The target is a response regulator from Alphaproteobacteria.

Target sequence: MVVDDSVVIRGLIGRWVDEERATAVVASHRNGRLAVEDVKRANPDVVVLDIEMPDMDGLTALPLLLKEKPGLVVIIASTLSRRNAEISLKALSLGAADYVPKPEGNSRVTTSPEFRRELIEKIISLGERARRRGQRPMSATLAMQARSASAPA

Starting minibinder: ESPRASRRRFERGWDRALRRFEEEHPGGDLADPEASAIFYAYLIEELPEEMARELREELEAAQ

Modelled complex:
Amino acid sequence: MVVDDSVVIRGLIGRWVDEERATAVVASHRNGRLAVEDVKRANPDVVVLDIEMPDMDGLTALPLLLKEKPGLVVIIASTLSRRNAEISLKALSLGAADYVPKPEGNSRVTTSPEFRRELIEKIISLGERARRRGQRPMSATLAMQARSASAPA
Amino acid sequence: ESPRASRRRFERGWDRALRRFEEEHPGGDLADPEASAIFYAYLIEELPEEMARELREELEAAQ
Repeated sequence: MVVDDSVVIRGLIGRWVDEERATAVVASHRNGRLAVEDVKRANPDVVVLDIEMPDMDGLTALPLLLKEKPGLVVIIASTLSRRNAEISLKALSLGAADYVPKPEGNSRVTTSPEFRRELIEKIISLGERARRRGQRPMSATLAMQARSASAPA
Repeated sequence: ESPRASRRRFERGWDRALRRFEEEHPGGDLADPEASAIFYAYLIEELPEEMARELREELEAAQ
């Protein structure tokens, strides 16, 4: 899932993700509110989340996304600022899996192979780990407990 | 419309705008704000109408 208020950034990240064999875009949203509303239906392994958005910003959306899908991998993609350390710590404290600095201005995002490479590498690695966790069946013990819970309850 | 179909329409518009920019502004650097503004004007013309409207609104809000 790609969440950014720029149609250009959503389109480019979507293109980069779909060019990778291991990844595909399942949803794309222009603000945090739409992302939170759709996360259960879309059921993404990874959300790429911008911070500065109208309606609902990324720091507000992040805990709400994790509430809707616990264990969701959220990668913050935001511009570097004088508050970069505070933004990074706050996002990580709220449960973000990682942070990727976005170049200043949409024009620099379109021309930054470094941003593309860093973002795609993190999507693949963190998304693969999340998919392995999500695809693991309930343990044999947990499955046995679930069947037994029907009997003793 | 599926996300794939929507993405393909975006990509076609993007590629047309980029080709037009490269033709009319050879050696132009999209990292430059002035060149970027010209490219976004082409992109508005080449994108599907809904996406073009959204991009126009985004650029107006950035003023």

Nothing here is measured in a lab: every structure and every effect is a computed prediction.

Round 1 makes the swaps W14F/L18M in the binder's first helix. W14 rests against target V8, L12 and T110, while L18 has no steady partner. The pair is computed to be favorable and becomes the reference, the design that further swaps build on. F14 keeps the contact with target L12, and M18 grazes target T110. The smaller ring may fit better, though either swap could be responsible.

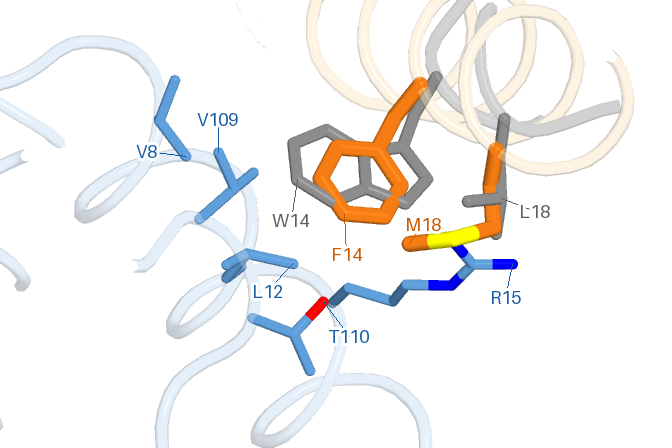
W14F/L18M, with old side chains in gray, new ones in orange, and target V8, L12, R15, V109 and T110 in blue. In every panel, a dashed line is a polar contact in that particular model; the text counts only contacts that most of the models share.

Round 2 tries R7P/F39K/L55T, one swap per helix. R7 forms a salt bridge with target D18 and touches G14 and V25, F39 has no steady contact, and L55 covers target V7 and V8. The result is computed to be strongly unfavorable, with no reliable pose. Proline may disrupt the helix, and the other swaps remove hydrophobic surface.

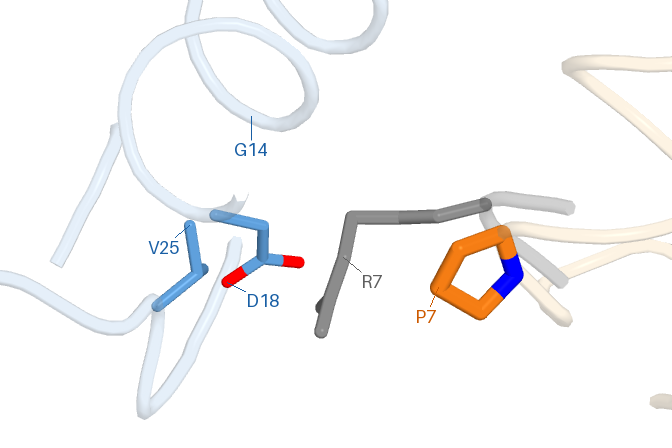
R7P laid onto the earlier pose, beside target G14, D18 and V25.

Round 3 is S36T/E54D. S36, in helix 2, grazes target S107. E54, in helix 3, lies against target V7 and forms salt bridges with R10 and R30. This is computed to be strongly unfavorable, and the binder's placement becomes uncertain. Aspartate keeps the charge but may be too short for those arginines, although S36T could also contribute.

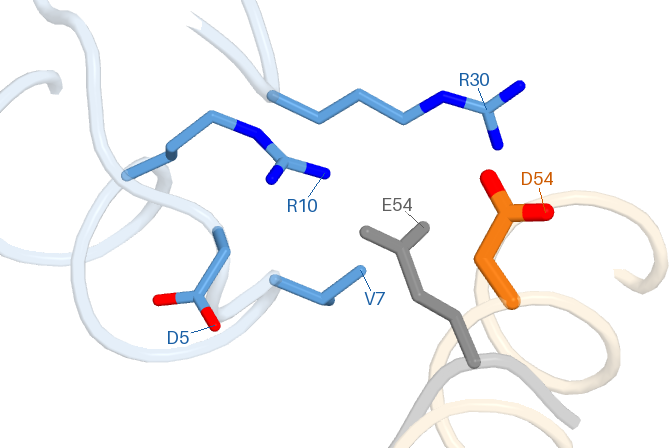
E54D near target D5, V7, R10 and R30.

In round 4, A31W/E58L changes a loop alanine that brushes target R108 and a helix 3 glutamate that hydrogen-bonds to target S6 and the V7 backbone. The computed effect is very unfavorable, leaving no dependable pose. Leucine cannot make those hydrogen bonds, and the bulky tryptophan may add trouble of its own.

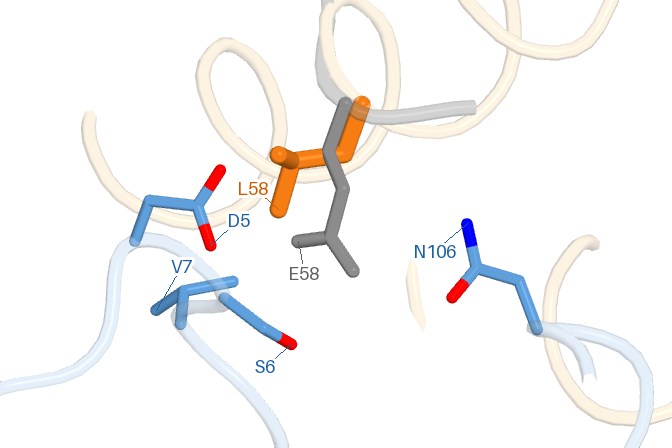
E58L laid onto the earlier pose, with target D5, S6, V7 and N106.

Round 5 makes E54V alone, replacing the partner of target R10 and R30. It is computed to be strongly unfavorable. No convincing complex emerges, which suggests that a small hydrophobic residue beside target V7 cannot make up for the salt bridges.

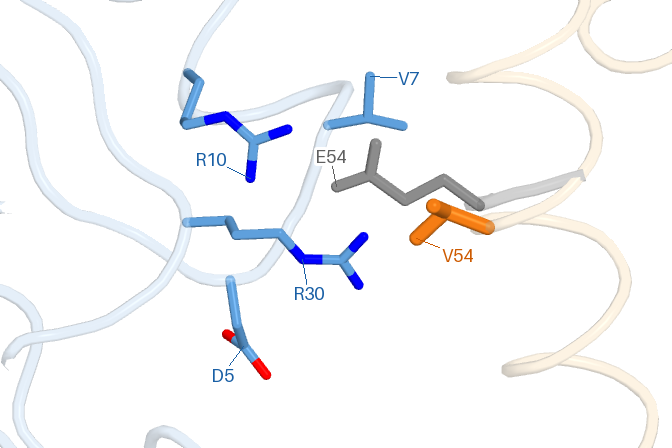
E54V laid onto the earlier pose, near target D5, V7, R10 and R30.

Round 6, R7T/E54W, replaces the arginine paired with target D18 and the glutamate paired with target R10 and R30. The combination is computed to be very unfavorable and has no trustworthy pose. Lost charge pairing is a likely cause, though the swaps cannot be separated.

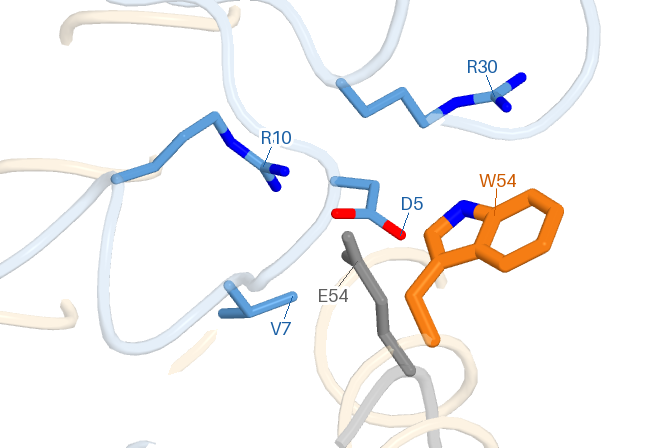
E54W beside target D5, V7, R10 and R30.

Round 7 brings F10M/P33E. F10, in helix 1, sits on target V8 and G11, while P33, in helix 2, has no steady contact. The swaps are computed to be unfavorable. Neither new residue holds a target contact, and binder L55 loses target V8. A flat ring may cover the surface at the target's glycine better than flexible methionine does.

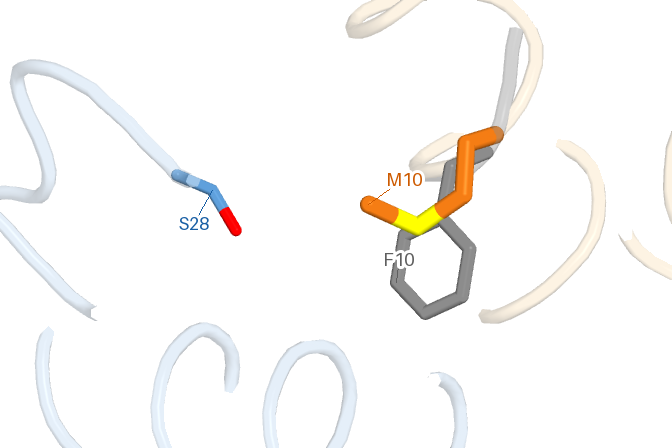
F10M near target S28, with the old binder laid onto the new pose.

Round 8 combines F10M/E11V/S36P. F10 touches target V8 and G11, its neighbor E11 leans on target R15, and S36 grazes target S107. The computed outcome is unfavorable. In a shifted pose, M10 keeps only target G11, V11 brushes target D18, and P36 meets target S107, T110 and T111. These gains may not offset the losses along helix 1.

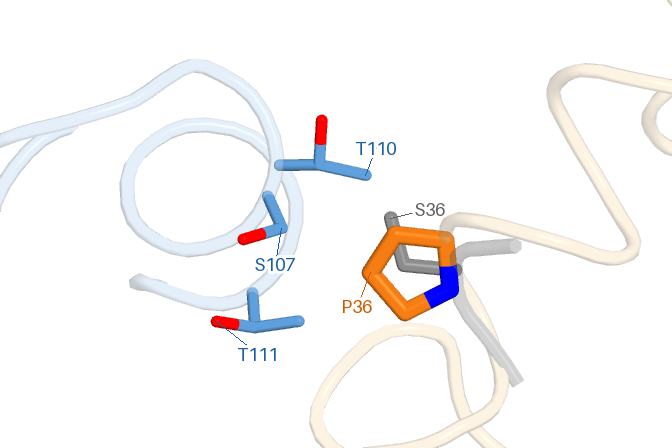
S36P with target S107, T110 and T111, the old binder laid onto the new pose.

Round 9 tests F14A/L30M. F14 rests on target L12, and loop residue L30 lightly touches target S107 and T110. This pair is computed to be strongly unfavorable, and the binder cannot be placed reliably. Trimming the ring to a methyl group plausibly leaves a gap in the hydrophobic interface.

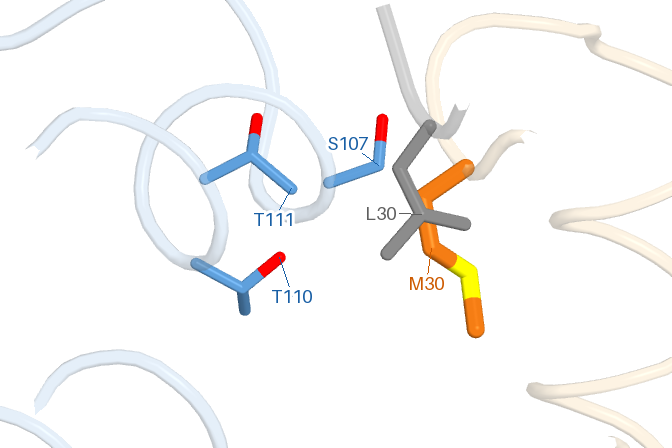
L30M near target S107, T110 and T111.

Round 10, E11Q/L30M, pairs the same loop swap with a change to the glutamate against target R15. It is computed to be unfavorable. Q11 stays on that arginine, while M30 touches target S107 and T111 and makes a backbone hydrogen bond to S107. These contacts do not explain the decline, but its smaller size points to F14A as a source of damage in round 9.

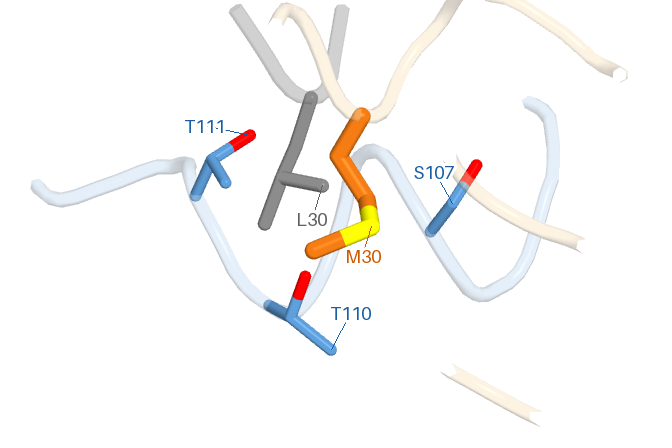
L30M alongside target S107, T110 and T111.

Round 11 makes Y40E in helix 2, where the tyrosine lies against target N106 and hydrogen-bonds to its backbone. The swap is computed to be favorable and joins the reference. E40 only skims target N106, so direct contacts do not account for the gain. Attraction to nearby target R108 is one possibility.

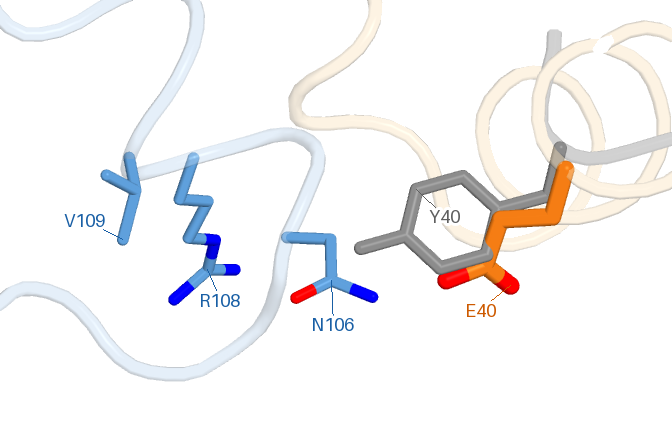
Y40E near target N106, R108 and V109.

Round 12 is E11Q/E58N. E11 touches target R15, and E58 hydrogen-bonds to target S6 and N106. The effect is computed to be about neutral, so the reference stays. As the pose shifts, Q11 hydrogen-bonds to the backbone of target G11, and N58 to that of target D5 and V7. One set of polar contacts seems to stand in for another.

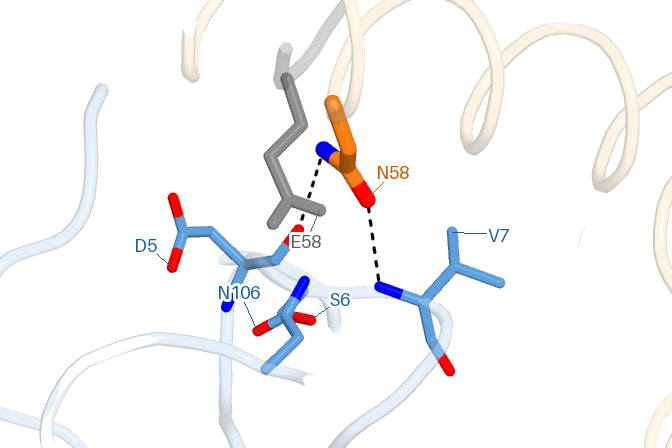
E58N beside target D5, S6, V7 and N106.

Round 13 changes each helix with D15N/S36L/M51L. D15 forms a salt bridge with target R15, S36 now hydrogen-bonds to target S107, and M51 rests on target V7. Computed to be favorable, all three are carried forward. The pose shifts: N15 hydrogen-bonds to target R15, L36 settles against target V8 and V109, and L51 grazes target V7 and R10. Covering the valines with L36 is a plausible benefit, but no swap is isolated.

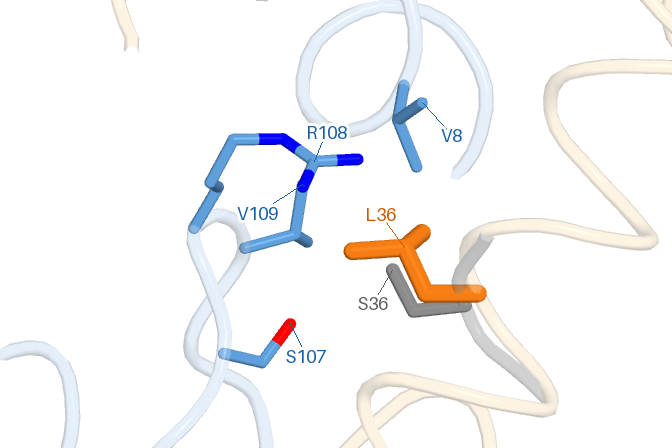
S36L with target V8, S107, R108 and V109, the old binder laid onto the new pose.

Round 14 makes E40L, at a glutamate that now forms a salt bridge with target R108. The swap is computed to be strongly unfavorable, with no reliable pose. As nothing else changes, the lost charge pair is the likely cause.

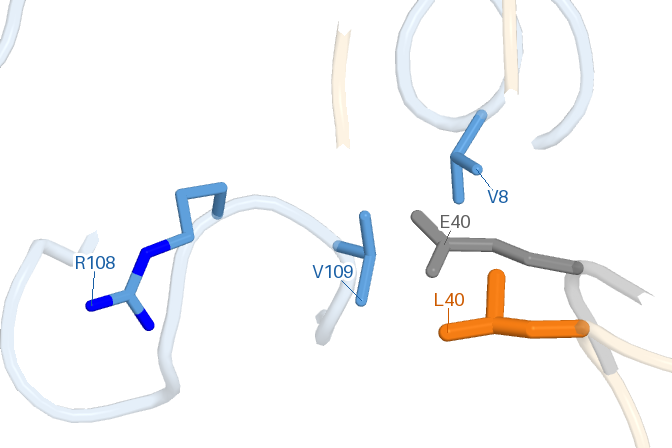
E40L near target V8, R108 and V109.

Round 15 tries L47D/E58I. Loop residue L47 brushes target V7, and E58 hydrogen-bonds to target S6 and the V7 backbone. The computed result is very unfavorable, and the pose is uncertain. Isoleucine lacks a hydrogen-bonding side chain, and aspartate may sit poorly beside a valine.

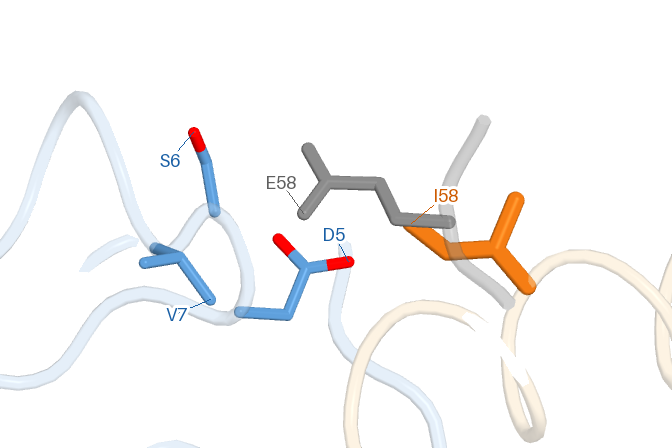
E58I laid onto the earlier pose, with target D5, S6 and V7.

Round 16, E58N/L59I, changes that same glutamate and the adjacent leucine, which grazes target R108. The pair is computed to be favorable and becomes the reference. N58 hydrogen-bonds to the backbone of target D5 and V7, and I59 lies more fully against target R108. Binder E22 and E57 gain salt bridges to target R15 and R30, respectively. An amide both donates and accepts hydrogen bonds, which may suit exposed backbone, but E58N was also part of neutral round 12 and cannot take sole credit.

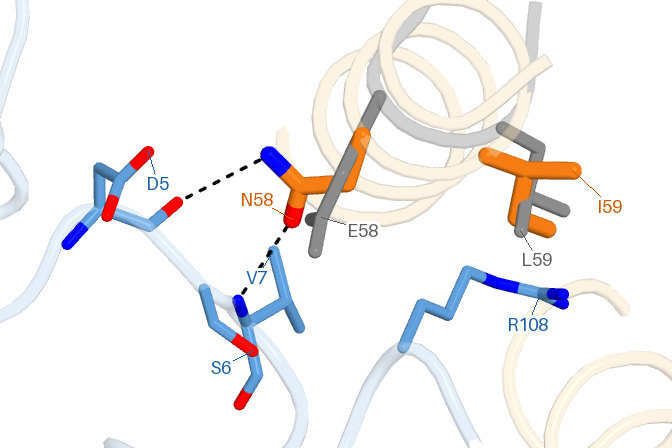
E58N/L59I beside target D5, S6, V7 and R108.

In round 17, M18D/N58I replaces a methionine lying on target R15 and the asparagine bonded to the target backbone. It is computed to be strongly unfavorable, with no dependable placement. The lost hydrogen bonds are a likely factor, although aspartate also gives up methionine's long packing surface.

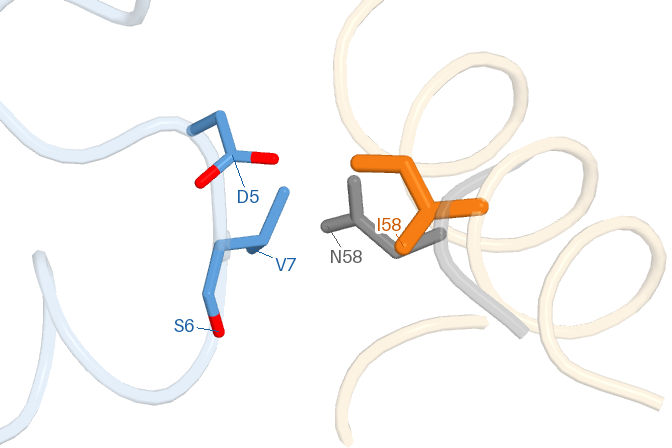
N58I laid onto the earlier pose, near target D5, S6 and V7.

Round 18 makes E40N/I59T. Both old residues engage target R108, E40 by a salt bridge and I59 by packing. Together the swaps are computed to be very unfavorable, and no reliable pose results. Removing both charge and hydrophobic cover probably leaves that arginine poorly held.

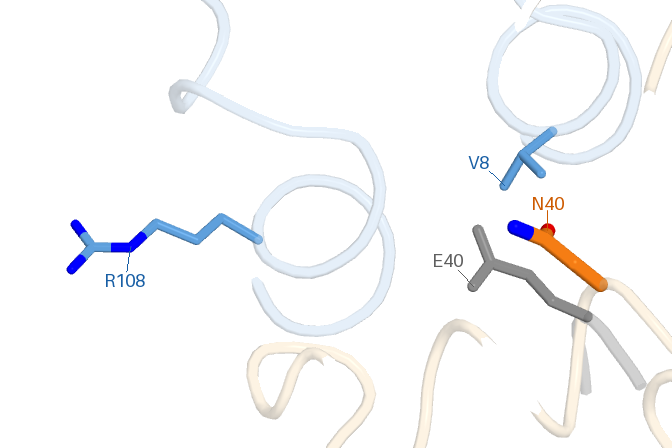
E40N near target V8 and R108.

The best design overall comes from round 16 and is computed to be far more favorable than the start. It carries W14F/D15N/L18M/S36L/Y40E/M51L/E58N/L59I.

Final sequence: ESPRASRRRFERGFNRAMRRFEEEHPGGDLADPEALAIFEAYLIEELPEELARELRENIEAAQ

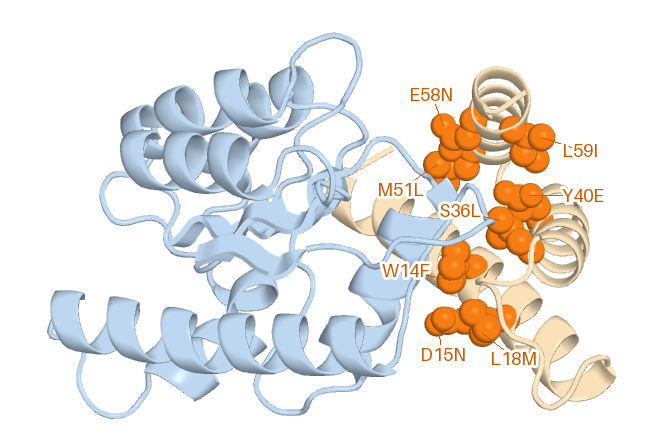
The final complex, with the target in pale blue, the binder in pale orange, and side chains that differ from the start as orange spheres.

Against this target, the predictions favor a hydrophobic center flanked by acids that meet the target's arginines. Binder F10, F14, L36 and L55 cover target V7, V8, G11, L12 and V109. Phenylalanine appears to suit binder positions 10 and 14, since designs with methionine at 10 or alanine at 14 fare worse, though always alongside other swaps.

The clearest evidence, from single swaps, supports glutamate at binder position 54, facing target R10 and R30, and at position 40, facing target R108. Binder I59 adds packing against that last arginine, while binder N15, M18 and E22 surround target R15. Binder position 58 appears to need a hydrogen-bonding side chain, asparagine or glutamate, for the target stretch from D5 to V7.

The predictions argue against shortening or neutralizing the glutamates at binder positions 40 and 54. Less certainly, because these swaps come in combinations, they also disfavor leucine or isoleucine at position 58 and replacing binder R7, which ends up hydrogen-bonded to the backbone of target V25.